Substitutions in a minibinder against an XRE-family regulator

The target is a transcriptional regulator with an XRE-family HTH domain, from Actinomycetes.

Target sequence: MDPDACARLRAARVAAKLSLREVSRRVGISASMLSQIENGRAQPSVATLYALVSTLSLSLDELLSGTPSRGNRPVNPVVTADDRATLVMDTGVTWERLTPGPDPMVDALLVTYPPGSSSSSGGGSMSHAGREYGFLLSGRLTVHLGFDTFVIEAGSSVSFDSAIPHAYVNEGTEPARGLWHVVGRSVSPSLDAQSAPAFPGWISSESDDRPERSG

Starting binder: GLSILFPVSTFIQYARAQLEANGILTPEAEKQIEKILDILKEMAKIIKEGKDPKKLEELRKELRKELRKFGKKYTDKEQKKKLKKLIKAIE

The predicted pose of the binder on its target:
């Protein structure tokens, strides 16, 4: 599965006639790091993965398809734990696809953040199309969303426009696991929208004064 | 930890988008942005490795310097207020 994802990344770059140097500059990693990712020697962060698929005009569905088949294979609506397409990223973050195959409307994922892991090990917030909905099943997860920081615990949900810069960090001692859905990431109805996020309403001092939450 | 870096990255993403929307994202502004983003990446690497606190402190000072420089030249009044808060949080 990871070898197939690596091959798809490289094939997309070659098909786009883009060099390692050009893609790595656009994504914000070294050409050496991109080469290691393409040959399976390194795992990208979640943020790097989103930047790669955006730069290469790929979808996450294409990367998560462990064994793509174009025949008459029936679509079983039930996905068991043994059948989930899985992507392992840096710091041990994993995504497990909950849909039986590619879905143009939603990325539905079981996400695991081991202790100390981050969606953005390179320090950059990520931004992408769609609206995401998270529900934490176990553990604790720090959510950086725009200029705000939230700590969510098991049983909590979060939802927001994914174009708002965001990052996830597990600052706890146990794995954080949850259900994440990104709706409308690969579908673009009413797309006058520039993908760039609007600057938040800084004029409202109340949105700047949110109390920090401690433990 | 890494959490201190993300608001800065967020600020730079918003500031870049505003410069672009106003048609004033110059090559010089892009170079300044790249420099700031490169500092963030190096800080993140050192934080992840848990080594070399002297280098991390040097980068933190450099980050504040570059943010002040960016703020003077490329931000409006509201952005300047937010940036001052971010620079204080880095200290």
């Amino acid at each position: 599965m990871d070898p197939d994802a690596c091959a798809r990344l490289r094939a997309a770059r070659v098909a786009a006639k883009l060099s390692l140097r050009e893609v790595s500059r656009r994504v914000g990693i070294s050409a050496s790091m991109l080469s290691q990712i393409e040959n399976g020697r390194a795992q990208p962060s979640v943020a790097t993965l989103y930047a790669l698929v955006s730069t290469l005009s790929l979808s996450l569905d294409e990367l998560l398809s462990g064994t793509p088949s174009r025949g008459n294979r029936p679509v079983n609506p039930v996905v068991t734990a043994d059948d989930r397409a899985t992507l392992v990223m840096d710091t041990g973050v994993t995504w497990e696809r909950l849909t039986p195959g590619p879905d143009p409307m939603v990325d539905a994922l079981l996400v695991t953040y081991p202790p100390g892991s981050s969606s953005s090990s390179g320090g950059g917030s990520m931004s992408h199309a769609g609206r995401e909905y998270g529900f934490l099943l176990s553990g604790r997860l720090t959510v950086h969303l725009g200029f705000d920081t939230f700590v969510i615990e098991a049983g909590s949900s979060v939802s927001f426009d994914s174009a708002i810069p965001h990052a996830y960090v597990n600052e706890g001692t146990e794995p954080a696991r949850g259900l994440w859905h990104v709706v409308g990431r690969s579908v673009s109805p009413s797309l006058d929208a520039q993908s760039a996020p609007a600057f938040p309403g800084w004029i409202s001092s109340e949105s700047d004064d949110r109390p920090e939450r401690s433990g | 930890g890494l959490s201190i870096l993300f608001p800065v990255s967020t600020f730079i993403q918003y500031a870049r988008a505003q410069l672009e929307a106003n048609g004033i994202l110059t090559p010089e502004a892009e170079k300044q942005i790249e420099k700031i983003l490169d500092i963030l990446k190096e800080m993140a690497k050192i934080i992840k490795e848990g080594k070399d606190p002297k280098k991390l402190e040097e980068l933190r000072k450099e980050l504040r310097k570059e943010l002040r420089k960016f703020g003077k030249k490329y931000t409006d009044k509201e952005q300047k207020k937010k940036l001052k808060k971010l620079i204080k949080a880095i200290e």

All structures and binding effects described here come from computation, not from measurement.

We begin with Q79->I and K85->H, both in binder helix 4, where neither old residue has a steady contact with the target. The pair is predicted to help binding greatly and is carried forward. The pose shifts, and I79 lies against target F147, F199, G201 and W202, while H85 makes no lasting contact. A hydrophobic side chain plausibly suits this aromatic patch better than glutamine, though the two substitutions are not tested apart.

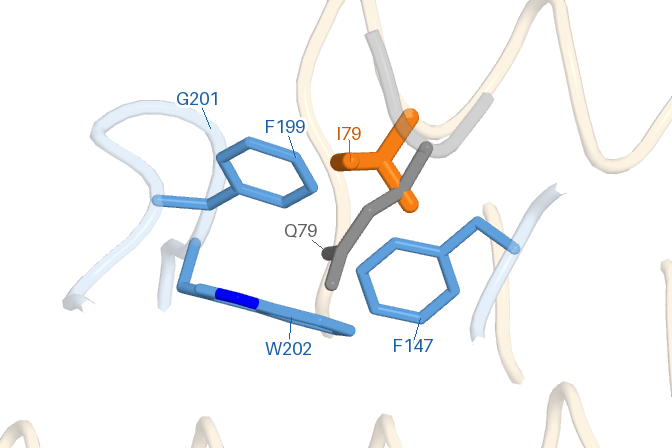
Q79->I by target F147, F199, G201 and W202, with the old side chain gray, the new one orange and target residues blue. In every panel, a dashed line is a polar contact in that particular model; a bond that most other predictions lack is treated as absent in the text.

Next is S9->N in helix 1, where the serine rests against target G124 and hydrogen-bonds to S125 and its backbone. Predicted binding improves, and N9 is kept. Asparagine makes the same contacts, so they do not explain the gain. Elsewhere, binder Y14 and N22 reach target F199, while binder Q18 and F70 lose contacts.

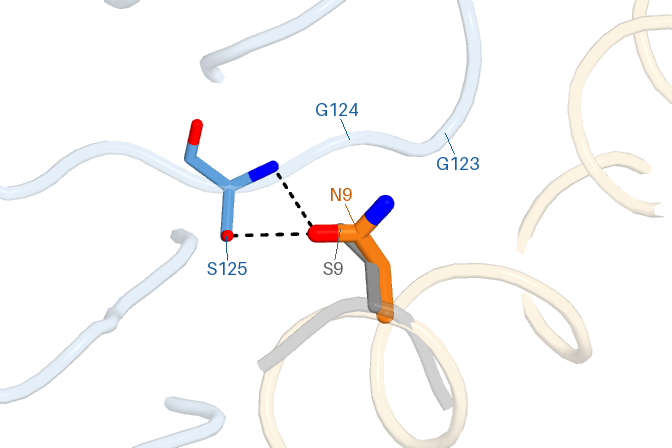
S9->N beside target G123, G124 and S125.

The third step combines Q13->D, A17->Q and K48->Q. Binder Q13 touches target P165, A17 has no steady partner, and K48, in helix 2, grazes target S121. The computed verdict is beneficial, and all three join the best design so far. In a shifted pose, D13 hydrogen-bonds to target S125, Q17 to the backbone of A163, and Q48 to the backbone of S121. Binder N9 trades target S125 for the backbone of G123. Polar side chains probably suit these exposed loops, but no one substitution can take the credit.

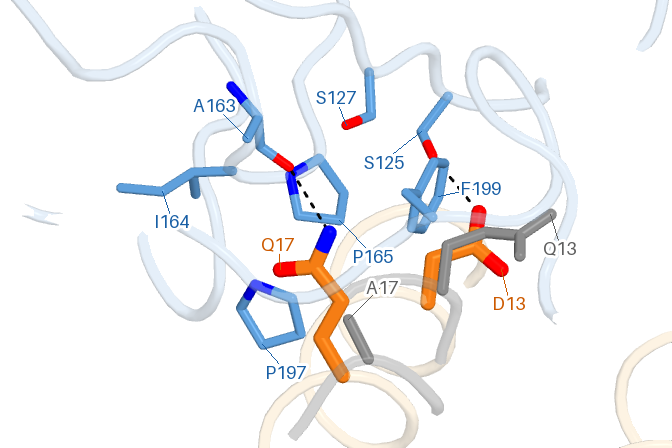
Q13->D and A17->Q near target S125, A163, I164 and P165.

Consider N9->E, F11->L and A15->K. Binder N9 sits on target G123 and G124, and F11 and A15 both touch target F147. Predicted affinity falls sharply, and the set is dropped. No reliable pose emerges, so any reason is a guess: lysine may be too large or too polar beside F147, leucine may cover it less well, or glutamate may fit the glycine loop poorly.

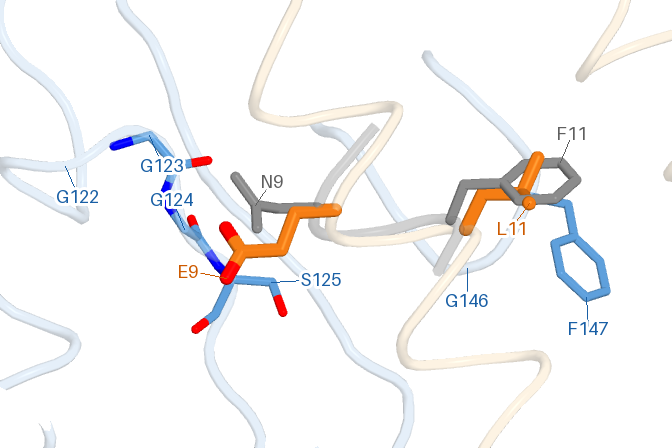
N9->E and F11->L, overlaid on the earlier pose near target G122 to S125, G146 and F147.

L2->A shortens a side chain that only brushes target S121 and G122. Expected affinity is essentially unaltered, so L2 stays. Alanine has no steady contact, and binder Q48 loses its hydrogen bond to target S121, suggesting that neither interaction counts for much.

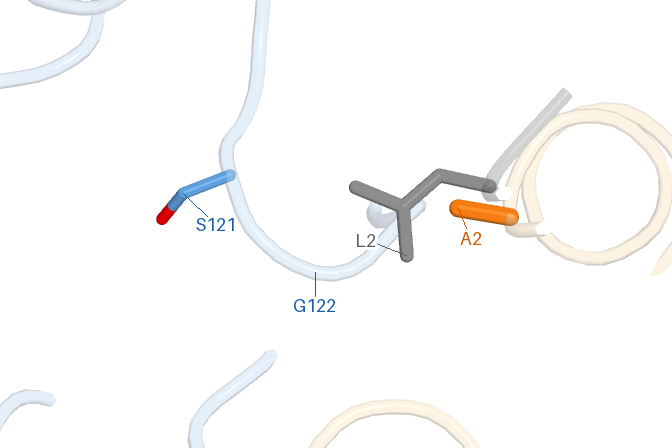
L2->A near target S121 and G122.

L5->A trims another helix 1 leucine, this one in glancing contact with target G122 and G123. The variant probably binds about as strongly, and is not adopted. With a shift in pose, alanine settles against target G123, so a large side chain seems unnecessary here.

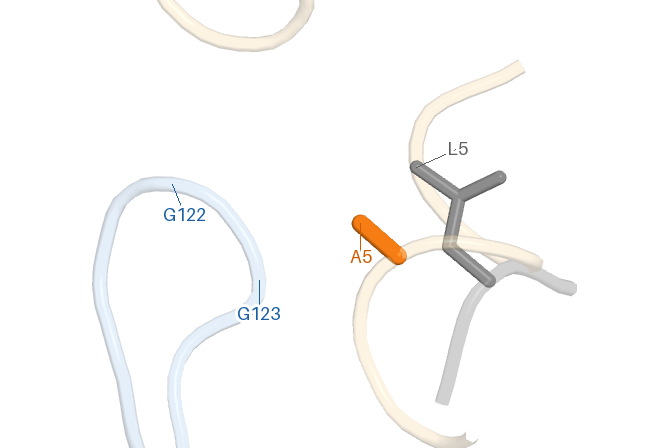
L5->A beside target G122 and G123.

I79->V removes one carbon from the helix 4 residue lying against target F147. It looks binding-neutral in the prediction, and I79 remains. Valine still reaches F147 as the pose shifts, so either branched hydrophobic residue appears to serve.

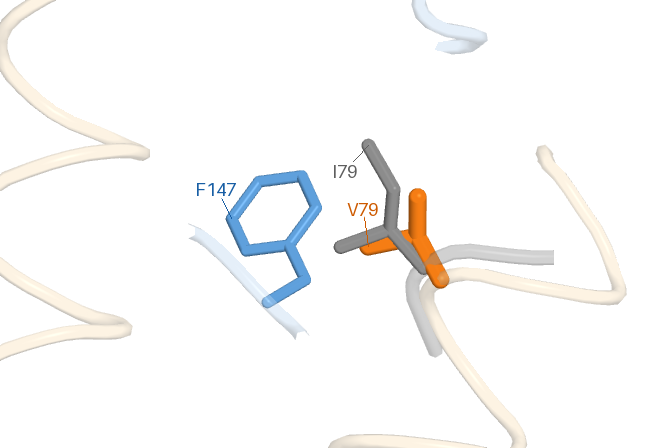
I79->V against target F147.

D13->E lengthens the binder acid that hydrogen-bonds to target S125 and touches P165. Modelled binding is largely unaffected, and D13 stays. Glutamate keeps the P165 contact but loses the hydrogen bond, while binder N9 switches from target G123 back to S125. That exchange may compensate for the loss.

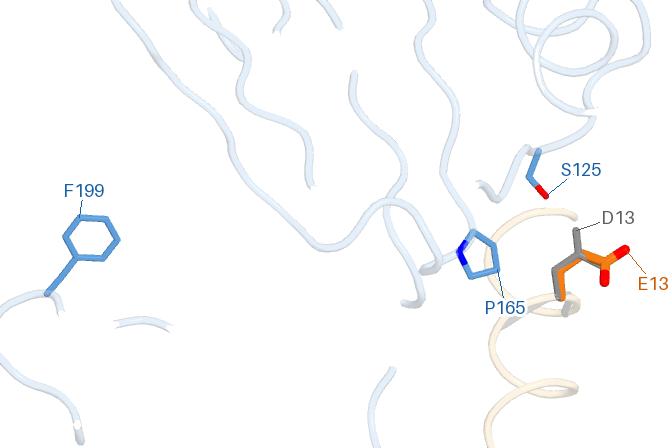
D13->E near target S125, P165 and F199.

Now take F6->L, F11->L and A15->I together. Binder F6 nestles among target S118, S120, G123, H144, A167 and V169, while F11 and A15 meet F147. The computed effect is strongly detrimental, and none is retained. The pose shifts and L6 loses target S118 and A167, but L11 and I15 both still touch F147. The contacts do not single out a cause, although positions 11 and 15 have now changed together in two poor variants.

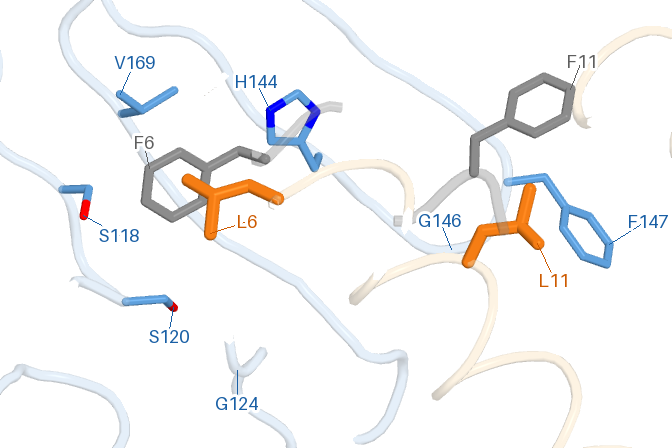
F6->L and F11->L near target S118, S120, H144, F147 and V169.

The next step pairs F6->L with L2->N, replacing that same phenylalanine and the leucine that skims target S121 and G122. Predicted affinity is neither appreciably raised nor lowered, and the best design so far stands. L6 contacts target G123, A167 and V169, and N2 remains peripheral. Leucine can apparently serve at position 6, which moves suspicion for the previous loss toward F11->L, A15->I or the combination.

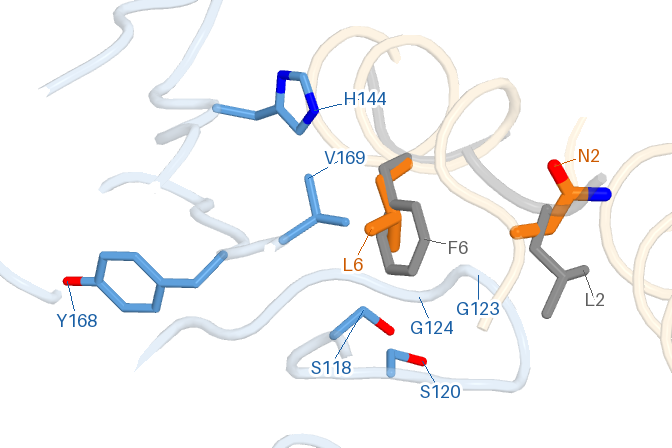
F6->L and L2->N near target S118, S120, G123, H144 and V169.

P7->Y, A15->P and R16->E all fall in helix 1. Binder P7 rests on target H144, A15 on F147, and R16 has no steady contact. Expected affinity is badly compromised, and the variant is set aside without a trustworthy pose to inspect. Proline in mid-helix removes a backbone hydrogen bond and could distort the main binding helix, though the bulky tyrosine or the charge reversal may also contribute.

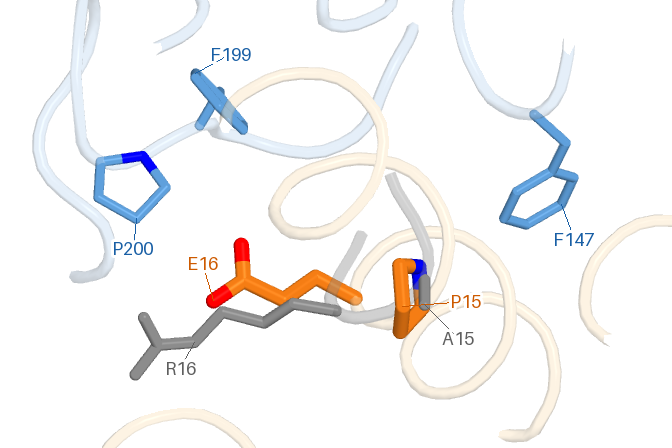
A15->P and R16->E, overlaid on the earlier pose near target F147, F199 and P200.

F6->Y, D13->W and K82->L alter three separate contacts: binder F6 in its niche by target H144 and V169, D13 at target S125 and P165, and the helix 4 salt bridge from K82 to target D148. This variant probably binds far less strongly, and is discarded. It takes a different pose, with Y6 hydrogen-bonding to the backbone of target H144, G146 and P165, W13 lying along A163 to P165, and L82 touching F147 and I203. The new contacts evidently do not repay the loss of the old arrangement, salt bridge included, but the blame cannot be divided.

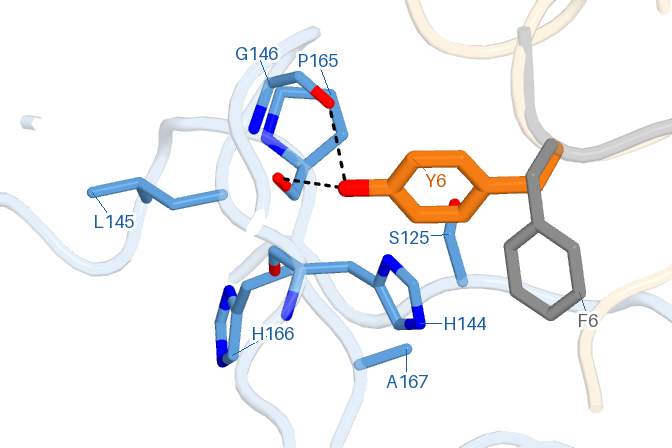
F6->Y near target S125, H144, G146, P165 and A167.

I4->L and F6->I exchange a residue with no steady target contact and, again, the phenylalanine by target H144. The pair seems neutral for predicted binding and is not taken up. L4 stays clear of the interface, and I6 touches target S120, G123, H144 and V169 in a shifted pose. As with leucine, hydrophobic bulk seems sufficient without a ring.

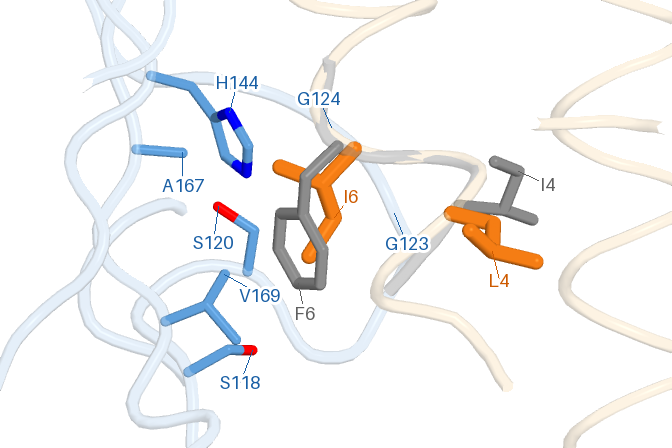
F6->I and I4->L near target S120, G123, H144 and V169.

Y14->H changes the helix 1 ring that lies against target G146, F147, I164 and P165. Computed binding is about the same, so Y14 stays. Histidine keeps those partners, and with the shift in pose binder L19 and I24 reach target W202. A smaller flat ring appears adequate here.

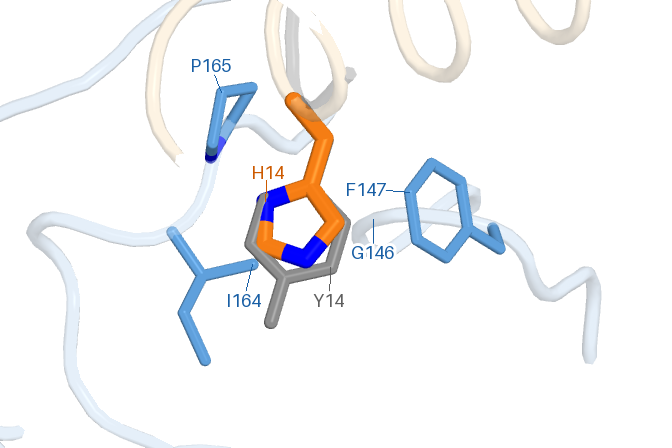
Y14->H among target G146, F147, I164 and P165.

Y14->L comes with I79->V and K82->R, replacing that same ring, the isoleucine on target F147 and the lysine paired with target D148. The predicted effect is detrimental, and the set is dropped. L14 no longer reaches target I164, V79 touches F147, G201 and W202, and R82 keeps the salt bridge while adding F147. Since I79->V is neutral alone, losing the ring at 14 is a reasonable suspect, but arginine or the combination could be responsible.

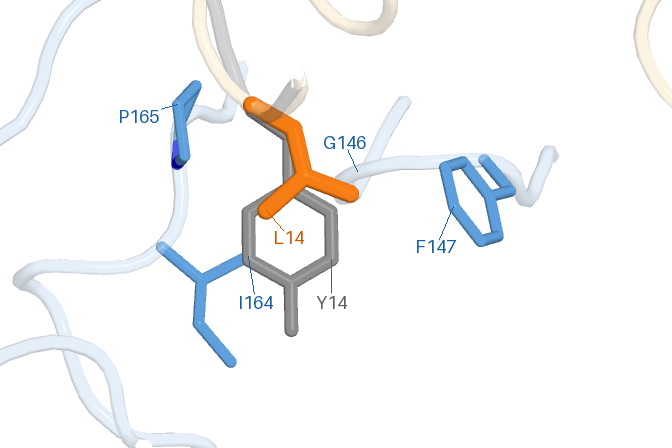
Y14->L near target G146, F147, I164 and P165.

The best design overall is the one from the third step, carrying S9->N, Q13->D, A17->Q, K48->Q, Q79->I and K85->H. It is predicted to bind far better than the start, with a confidently modelled interface.

Final binder: GLSILFPVNTFIDYARQQLEANGILTPEAEKQIEKILDILKEMAKIIQEGKDPKKLEELRKELRKELRKFGKKYTDKEIKKKLKHLIKAIE

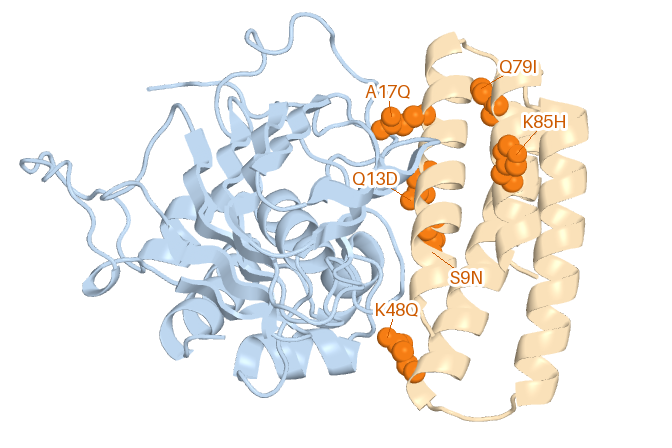
The whole final complex, with the target pale blue, the binder pale orange and side chains that differ from the start as orange spheres.

For this target, the predictions favor an intact helix 1 carrying most of the interface, with helix 4 helping to enclose target F147. Binder position 6 wants a hydrophobic side chain near target H144 and V169, whether phenylalanine, leucine or isoleucine. Position 14 does well with a flat ring, tyrosine or histidine, and position 79 with isoleucine or valine. Along the target's loops, the preference is for polar partners: asparagine at binder 9, an acid at 13, and glutamines at 17 and 48, though the glutamines arrive only as part of a group. Binder P7 and T10 lie against target H144, with T10 never varied, and a positive charge at 82 pairs with target D148. Binder positions 2, 4 and 5 look permissive.

The predictions argue against disturbing binder F11 and A15 beside target F147, putting proline in the middle of helix 1, or combining larger aromatics at 6 and 13 with loss of the salt bridge. Each of these cautions rests on variants with several substitutions, so none is pinned to a single residue.